User: This site on the (R)-stereoselective amidase from Actinomycetes is mostly loops, mixing aromatic rings, exposed backbone and charges. How does a helical minibinder cover the greasy parts without stranding the polar ones?

Target: MRIALAQITTSRDLNTNLDLVHTWAHKAATHNADLVIFPEATMRAFGNRLTDIAEPLDGPWANHIRHIAATTNITIAVGMFTPATTPGKVRNTLLITGKNIDTHYDKIHLYDAFGFAESDTVEPGNTPVTVDIAGMRIGLTTCYDIRFPNLYTTLAKAGAHATIVAASWGTGVGKIHAWETLTTARALDSTTYILACGQARPAGATTSTAPTGAGHSRIITPTGETLTAAHEAPELLIADIDSDTVTIARRELPVLANTHEFH

Starting binder: GPTAADIAATRDLHRRLQIHYDYLKAAHEAETDERTRAEMRATLAELQKALDEMPDDLTALEREDVIALMQVGAMFL

Backbone model:
């Protein structure tokens, strides 16, 4: 299975962001990718209001994504915002569509930290999600989820051989080190490929606002090796992954099978 | 508009960002590797933008705009 990670910087403008998805999905398709992964908040970058732009999964923004997937003949994973059941809140949604696939994941673990509460505007999901893409089962996760190992082991026990992490990560002291450590650790903990796609770090001269992306998108093998990694700028990463690598790793060091409850 | 709790949380977040900035500025002054110094300057510039985006009078903003500013700031921490 060929994976593309589209490390991009998105803006507040929904139509500009659709144009980015079209450009980068087409680029991934020219490399014969089966799946292209876009970051968290691709629909609208963080630092902007979310409640005024949220659209249902059958709304115009998602339907444009479906059209892009159809015209490029690829499966797209992309971050968007959908209406929640609580009035005045949204869901932080990862849409997966194309090649007879159409499903989504709502971010379970919300970033409530340092006096900020994502839960003030976002309603959490409560359901782990897998999807079968090109003969491989893929787990779906978003950003802050990477700090919660139990989600990744749950997805692996449900048969996932690879797990997506769509993110908008920060650049403060120790943040990139944490991102690198967490992505490697979750690959090891779950004996699973980690497909981590973050927003790029915008060049400082091109924005007057603080960045909401760090770059360093990466694919980590089930044995914790970095298969490929981006730097900070916008970049398309391409790599091949396969289920046999996972099957072999799980047979040789079967941490999931060796789970032991303790008191 | 923002609640009293929102205002207090934003002021605490600004204080945490200022502490982070001051720590990194001191580390930058002590650092001798030019590549590492350049990375520190980039992060300092970004932290300065986040600090400058938080206005003294938060009551002039809509609540959702205050929450959006807080999110960008918290992402550094």
């Amino acid at each position: 299975m060929r994976i593309a990670l589209a490390q991009i910087t998105t803006s507040r403008d929904l139509n500009t962001n659709l144009d980015l998805v079209h450009t980068w999905a087409h680029k991934a398709a020219t490399h014969n990718a089966d799946l292209v992964i876009f970051p968290e908040a691709t629909m609208r970058a963080f630092g902007n209001r979310l409640t005024d732009i949220a659209e249902p999964l059958d709304g115009p923004w998602a339907n444009h994504i479906r059209h892009i997937a159809a015209t490029t003949n690829i499966t797209i994973a992309v971050g968007m915002f959908t209406p929640a059941t609580t009035p005045g809140k949204v869901r932080n949604t990862l849409l997966i569509t194309g090649k007879n696939i159409d499903t989504h994941y709502d971010k379970i673990h919300l970033y409530d930290a340092f006096g900020f509460a994502e839960s003030d505007t976002v309603e959490p999901g409560n359901t782990p999600v897998t999807v079968d893409i090109a003969g491989m089962r893929i787990g779906l996760t978003t950003c802050y989820d990477i700090r919660f190992p139990n989600l990744y082991t749950t997805l692996a026990k449900a048969g996932a051989h690879a797990t997506i992490v769509a993110a908008s990560w920060g650049t403060g002291v120790g943040k990139i080190h944490a991102w690198e450590t967490l992505t490697t650790a979750r690959a090891l903990d779950s004996t699973t490929y980690i497909l981590a796609c973050g927003q790029a770090r915008p060049a400082g001269a091109t924005t007057s606002t603080a960045p909401t992306g760090a770059g360093h998108s990466r694919i980590i093998t089930p044995t914790g090796e970095t298969l490929t990694a981006a730097h900070e700028a916008p970049e398309l990463l391409i790599a091949d992954i396969d289920s046999d690598t996972v099957t072999i790793a799980r047979r040789e060091l079967p941490v999931l099978a060796n789970t032991h409850e303790f008191h | 508009g923002p609640t009293a709790a929102d205002i207090a949380a934003t002021r605490d977040l600004h204080r945490r960002l200022q502490i982070h900035y001051d720590y990194l500025k001191a580390a930058h002054e002590a650092e001798t590797d030019e590549r590492t110094r350049a990375e520190m300057r980039a992060t300092l510039a970004e932290l300065q933008k986040a600090l400058d985006e938080m206005p003294d009078d938060l009551t002039a903003l809509e609540r959702e705009d205050v929450i959006a500013l807080m999110q960008v700031g918290a992402m550094f921490l």

Reply: The structures and outcomes that bear on this are model predictions, untested by experiment. Mutated positions are the binder's, and the partners they touch are the target's.

User: His20 rests on Val173, His28 has no steady partner, and Glu53 touches Thr209 and hydrogen-bonds to the Ala210 backbone. Which way does H20L/H28F/E53D shift affinity?

Reply: Neither way; predicted affinity is about the same, so the start remains the running best. Leu20 keeps Val173, Phe28 finds nothing, and the shorter Asp53 only grazes its partners, suggesting that hydrogen bond is dispensable.

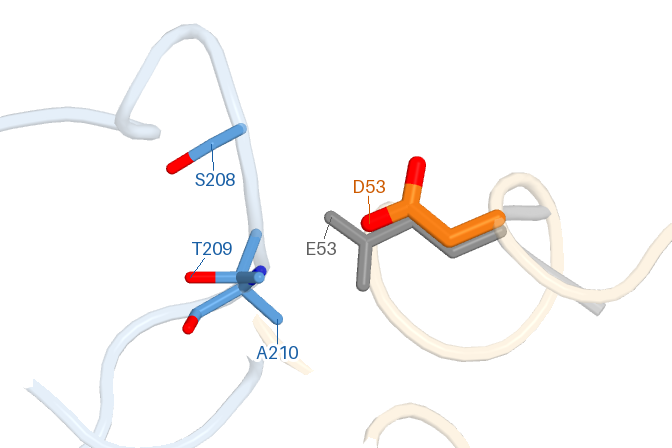
E53D near Thr209 and Ala210, with the old side chain gray, the new one orange and target residues blue. Each close-up shows one of several predicted models, with close polar atoms joined by dashes; the text goes by what most predictions agree on, which may be fewer bonds.

User: Arg16 grazes Phe114, Ala50 grazes Ala210, and Phe76 lies against Gly172 and Ala210. Suppose R16W/A50Y/F76S were introduced. What would happen?

Reply: Binding would probably weaken greatly. Neither new ring finds a steady partner, and Ser76 gives up packing with no firm replacement, one plausible cause.

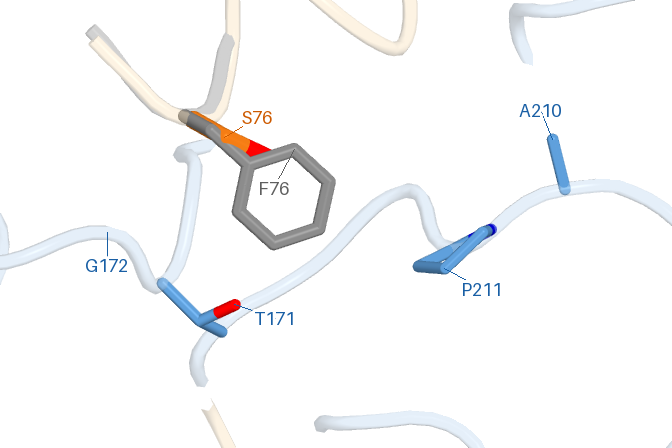
F76S near Gly172 and Ala210.

User: Glu53 meets Thr209 and Ala210, while Ile67 packs against Phe116 and Thr121. Does E53S/I67N outperform the running best?

Reply: No, it is predicted to underperform. Ser53 loses contact, and binder Arg63 loses its salt bridge to Asp120. Asn67 keeps Phe116 and hydrogen-bonds to Thr121 and the Ala117 backbone, apparently without making up the difference.

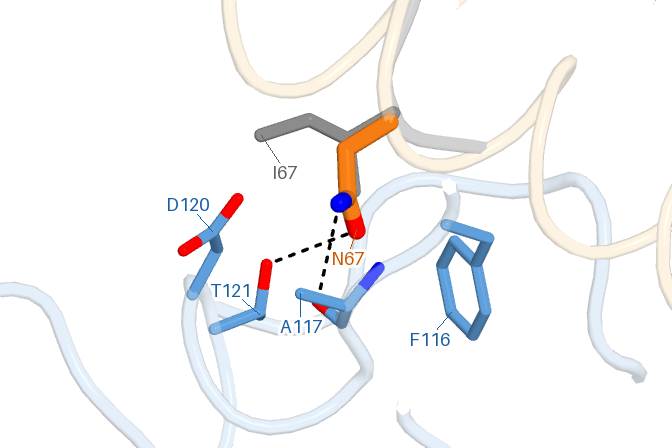
I67N near Phe116, Ala117 and Thr121.

User: Leu13 brushes Phe114. Glu46 hydrogen-bonds to Thr171, pairs with Arg201 and touches Pro211. Would L13M/E46F bind better or worse?

Reply: Worse, in the model. Met13 packs against Phe114 and Phe46 of the binder spreads over the Arg201 loop, but that may not repay the lost salt bridge and hydrogen bonds.

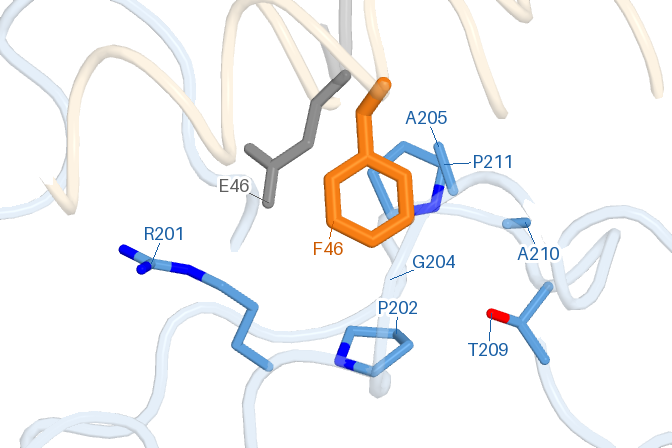
E46F near Arg201, Pro202 and Pro211.

User: Leu47 has no steady partner, and Gln71 sits against the target's Phe46 and Phe116. Is L47M/Q71R tolerated?

Reply: No, predicted affinity falls sharply. The model cannot place the binder reliably, so new contacts are unknown. Burying a charge between those rings could be costly.

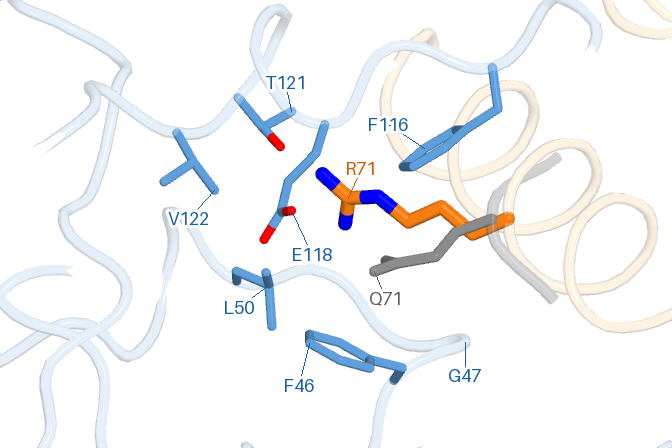
Q71R near target Phe46 and Phe116, with the variant laid onto the earlier pose.

User: Thr43 hydrogen-bonds to Arg201, and Phe76 contacts Gly172 and Ala210. Which way does T43Y/F76D move affinity?

Reply: Upward; affinity likely rises, and this becomes the running best. The binder shifts, with Asp76 touching Trp169 and forming a salt bridge to Lys175, while Tyr43 has no steady partner. Binder Arg16 now reaches Gly115 and Asp120, and binder Asp6 no longer crowds the like-charged Asp120. Better charge matching may explain the gain.

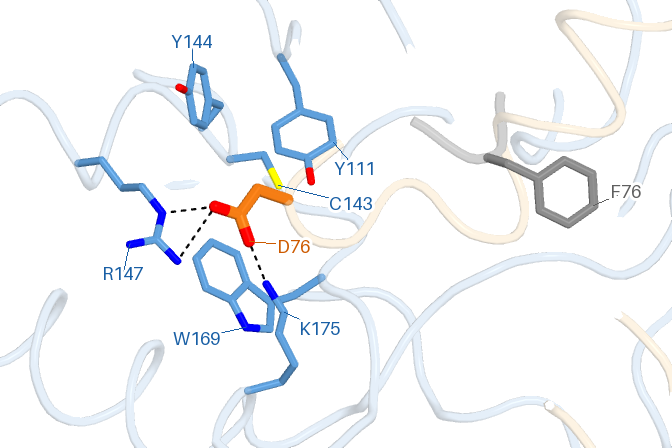
F76D near Trp169 and Lys175, with the old binder laid onto the new pose.

User: Ile67 now leans on Asp120, and Asp76 holds Trp169 and Lys175. What would I67R/D76F do?

Reply: It would probably weaken binding greatly. Arg67 pairs with Asp120 and Phe76 meets Pro211, but the pose moves and binder Arg16 loses Gly115 and Asp120. The two arginines may compete for one carboxylate.

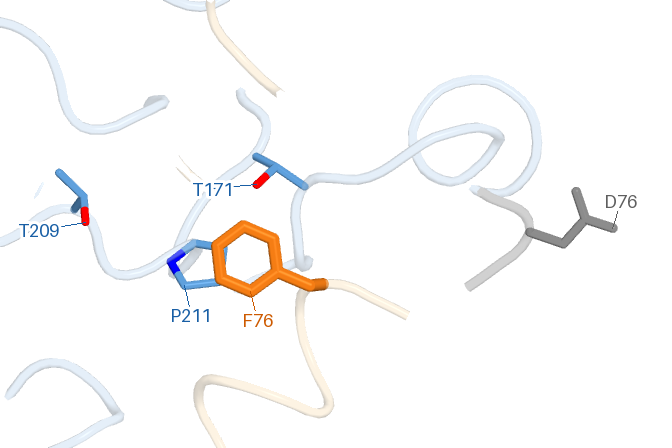
D76F near Pro211, with the old binder laid onto the new pose.

User: Tyr43 lacks a steady partner. Gln71 touches target Phe46 and Phe116 and hydrogen-bonds to the Gly47 and Asn48 backbone. Does Y43E/Q71M beat the running best?

Reply: No, they are predicted to perform alike, so neither mutation is kept. Glu43 merely brushes Ala210. Met71 preserves the aromatic packing, suggesting a flexible, neutral chain can serve without those hydrogen bonds.

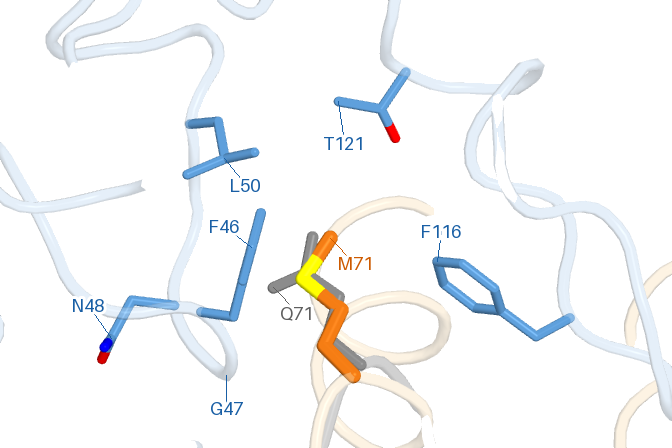
Q71M near target Phe46, Gly47 and Phe116.

User: His20 hydrogen-bonds to the Phe114 backbone, Leu61 rests on Arg49, and Asp76 engages Trp169 and Lys175. Is H20L/L61A/D76F better or worse?

Reply: Better, by prediction, and it becomes the running best. Leu20 and Ala61 only graze their partners, and Phe76 packs against Pro211. Binder Glu64 gains Arg49 and hydrogen bonds to the Leu50 and Thr51 backbone. Trimming position 61 may let that helix settle closer, though no mutation is isolated.

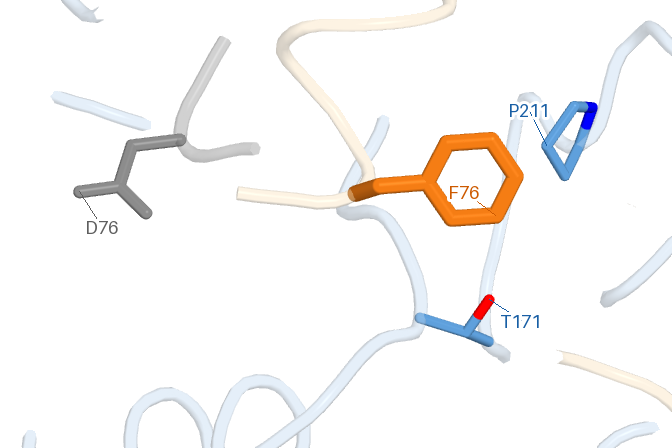
D76F near Thr171 and Pro211, with the old binder laid onto the new pose.

User: Ala38 has no steady contact, and Ala61 skims Arg49. Is A38Y/A61L tolerated?

Reply: No, a large loss of affinity is predicted. Neither new side chain holds the target, yet the pose shifts, binder Arg16 loses Gly115 and Asp120, and binder Asp6 approaches Asp120 again. The added bulk may act indirectly.

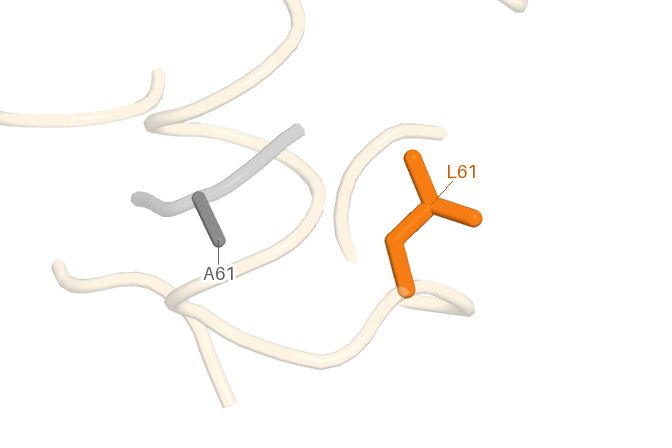
A61L, with the old binder laid onto the new pose and no target residue near enough to draw.

User: Arg16 holds Gly115 and Asp120. Met75 nestles among target Phe46, Ser168, Trp169, Gly170 and Thr212, and Leu77 lies on Phe114. Which way does R16Y/M75Y/L77Y shift affinity?

Reply: Downward; affinity likely drops steeply. Tyr75 keeps the pocket contacts, and both it and Tyr77 add hydrogen bonds, but Tyr16 hardly reaches Gly115. Losing the Asp120 salt bridge may contribute.

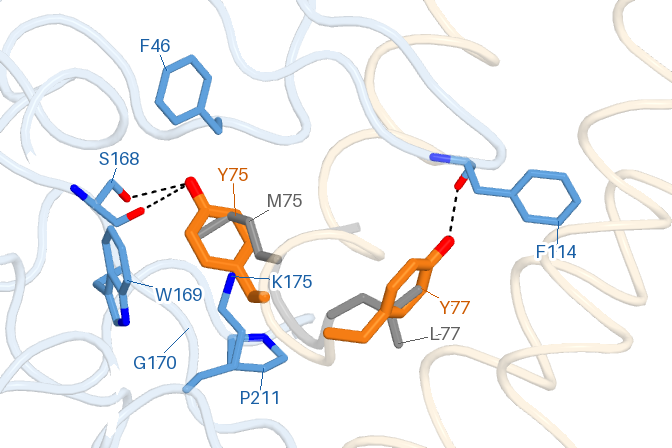
M75Y/L77Y near Phe114, Ser168 and Trp169.

User: Asp65 pairs with Arg49, and Ile67 contacts Phe116 and Asp120. Suppose the binder carried D65W/I67Q?

Reply: Probably little change in binding, and the running best stands. Trp65 packs against Arg49 while binder Glu64 takes over the salt bridge. Gln67 keeps both contacts and hydrogen-bonds to Ala117 and Thr121, so the trades may balance.

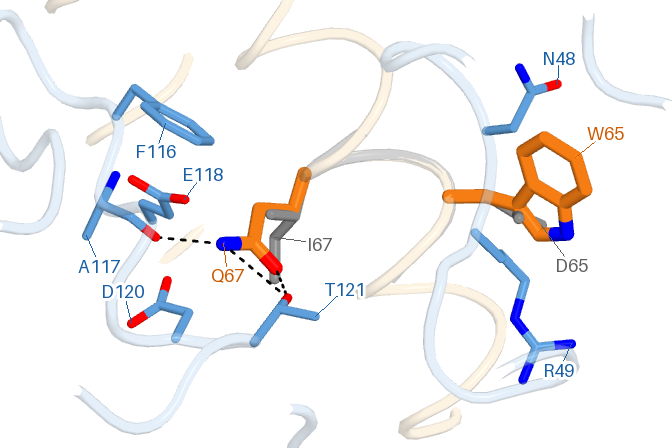
D65W/I67Q near Arg49, Phe116 and Thr121.

User: Ala68 sits against Gly47 and Asn48, and Leu77 against Phe114. Does A68Y/L77D outperform the running best?

Reply: No, it is predicted to do far worse. Asp77 keeps Phe114 and hydrogen-bonds to Tyr111. Tyr68 reaches Leu50 and Thr121, while binder Glu64 loses its bonds to the target backbone, perhaps displaced by the ring.

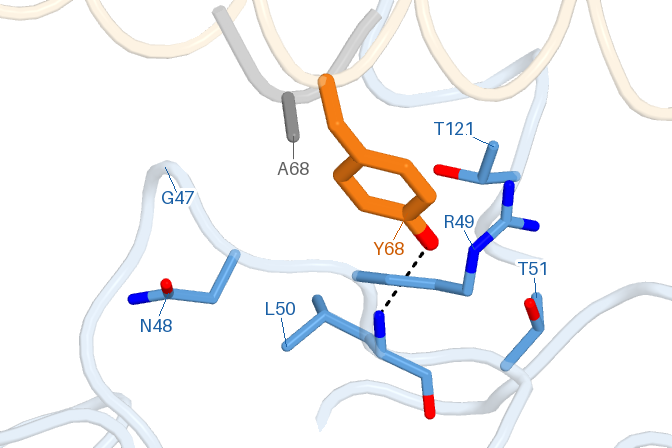
A68Y near Asn48, Arg49 and Leu50.

User: Arg35 touches the like-charged Arg201, hydrogen-bonds to Pro202 and pairs with Glu232. Glu39 pairs with Arg201, and Leu77 contacts Phe114. Would R35Y/E39H/L77Y bind better or worse?

Reply: Worse, according to the prediction. Tyr35 keeps Arg201 and Pro202, His39 turns to Thr207 and Thr212, and Tyr77's backbone bonds to Lys175. The lost salt bridges are a plausible cost.

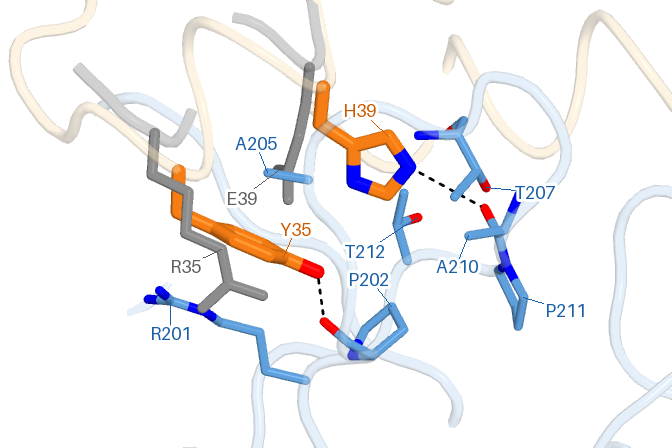
R35Y/E39H near Arg201, Pro202 and Thr207.

User: Asp33 brushes Arg201, Glu64 touches Arg49 and hydrogen-bonds to Leu50 and Thr51, and Leu77 rests on Phe114. Is D33E/E64Y/L77Y tolerated?

Reply: No, modelled affinity falls. Glu33 pairs with Arg201 and Tyr77 adds contacts, but Tyr64 replaces hydrogen bonds with packing alone. That exposed backbone may prefer a carboxylate, though Tyr77 could share the blame.

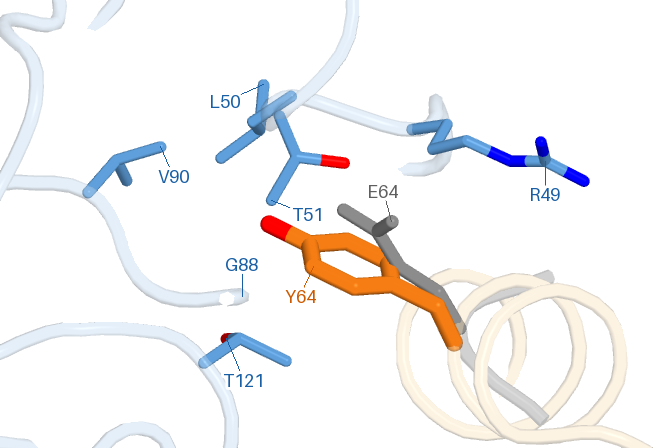
E64Y near Arg49, Leu50 and Thr51.

User: Ile67 meets Phe116 and Asp120. Ala74 touches Phe116, its backbone bonded to Tyr111, and Met75 fills the pocket beside Trp169. Which way does I67T/A74P/M75L move affinity?

Reply: Downward; affinity likely drops. Pro74 retains its partners, but Thr67 only skims the surface and Leu75 keeps just Thr212. These shorter, branched chains seem to lack the reach.

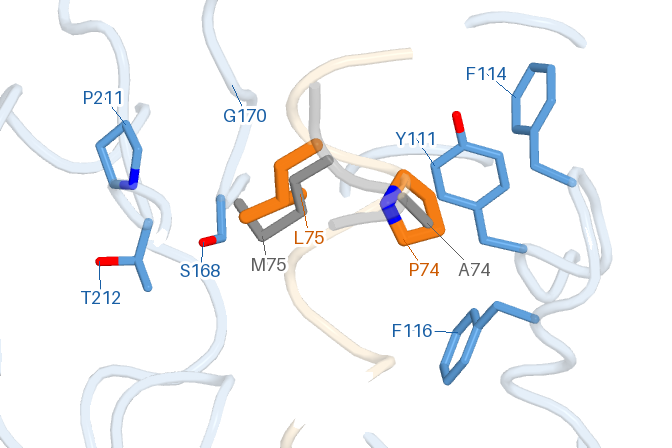
A74P/M75L near Tyr111, Phe116 and Thr212.

User: Gln71 lies against target Phe46 and Phe116, and Ala74 beside Tyr111 and Phe116. What would happen with Q71L/A74L?

Reply: Binding would probably weaken greatly. Leu71 keeps both rings and Leu74 adds Phe114, while binder Arg16 and Ile67 lose some packing. Crowding is possible, but the contacts don't explain so large a drop.

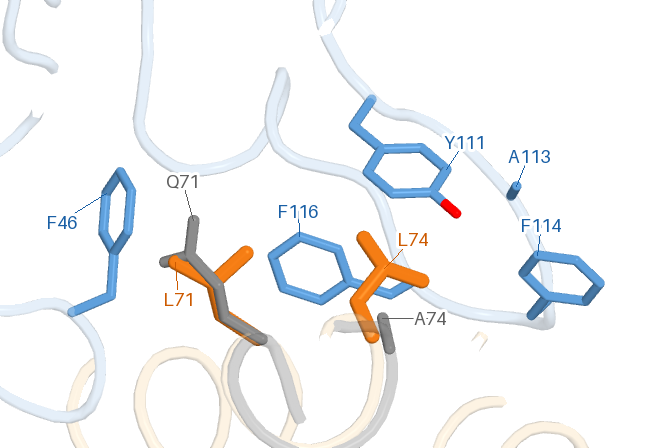
Q71L/A74L near Tyr111, Phe114 and Phe116.

User: Which design comes out best overall?

Reply: The one carrying H20L/T43Y/L61A, with position 76 back to phenylalanine. It is predicted to bind far better than the start, with a confidently modelled interface.

Final binder: GPTAADIAATRDLHRRLQILYDYLKAAHEAETDERTRAEMRAYLAELQKALDEMPDDLTAAEREDVIALMQVGAMFL

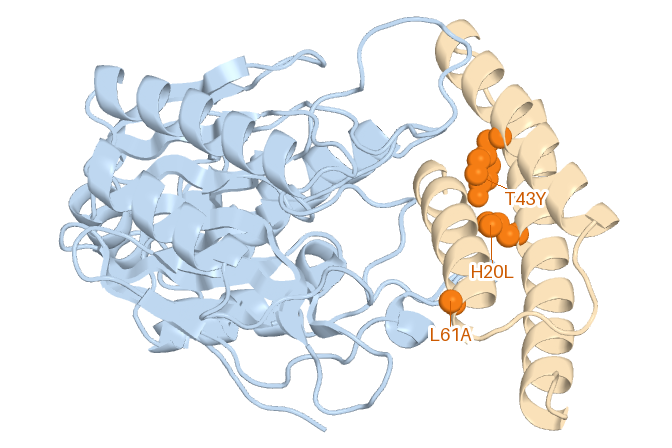
The final complex, target pale blue and binder pale orange, with side chains that differ from the start as orange spheres.

User: So what does this target want?

Reply: The predictions favor a third helix fitted closely to the loops. On the binder, that means small Ala68 and Ala74, a flexible neutral Gln or Met at 71, Ile or Gln at 67, and long Met75 reaching toward Trp169. Leu77 covers Phe114, and position 76 can offer Phe for packing or Asp for Lys175.

Around that core, they favor matched polar groups: binder Arg16 with Asp120, Arg35 with Glu232, Glu39 with Arg201, and Glu64 with the Leu50 and Thr51 backbone, alongside a small residue at 61.

They disfavor arginine at 67 or 71, bulk at 68 or 74, tyrosine at 77, and aromatic replacements for Arg16, Arg35 or Glu64. Because the mutations come in groups, each preference is an inference.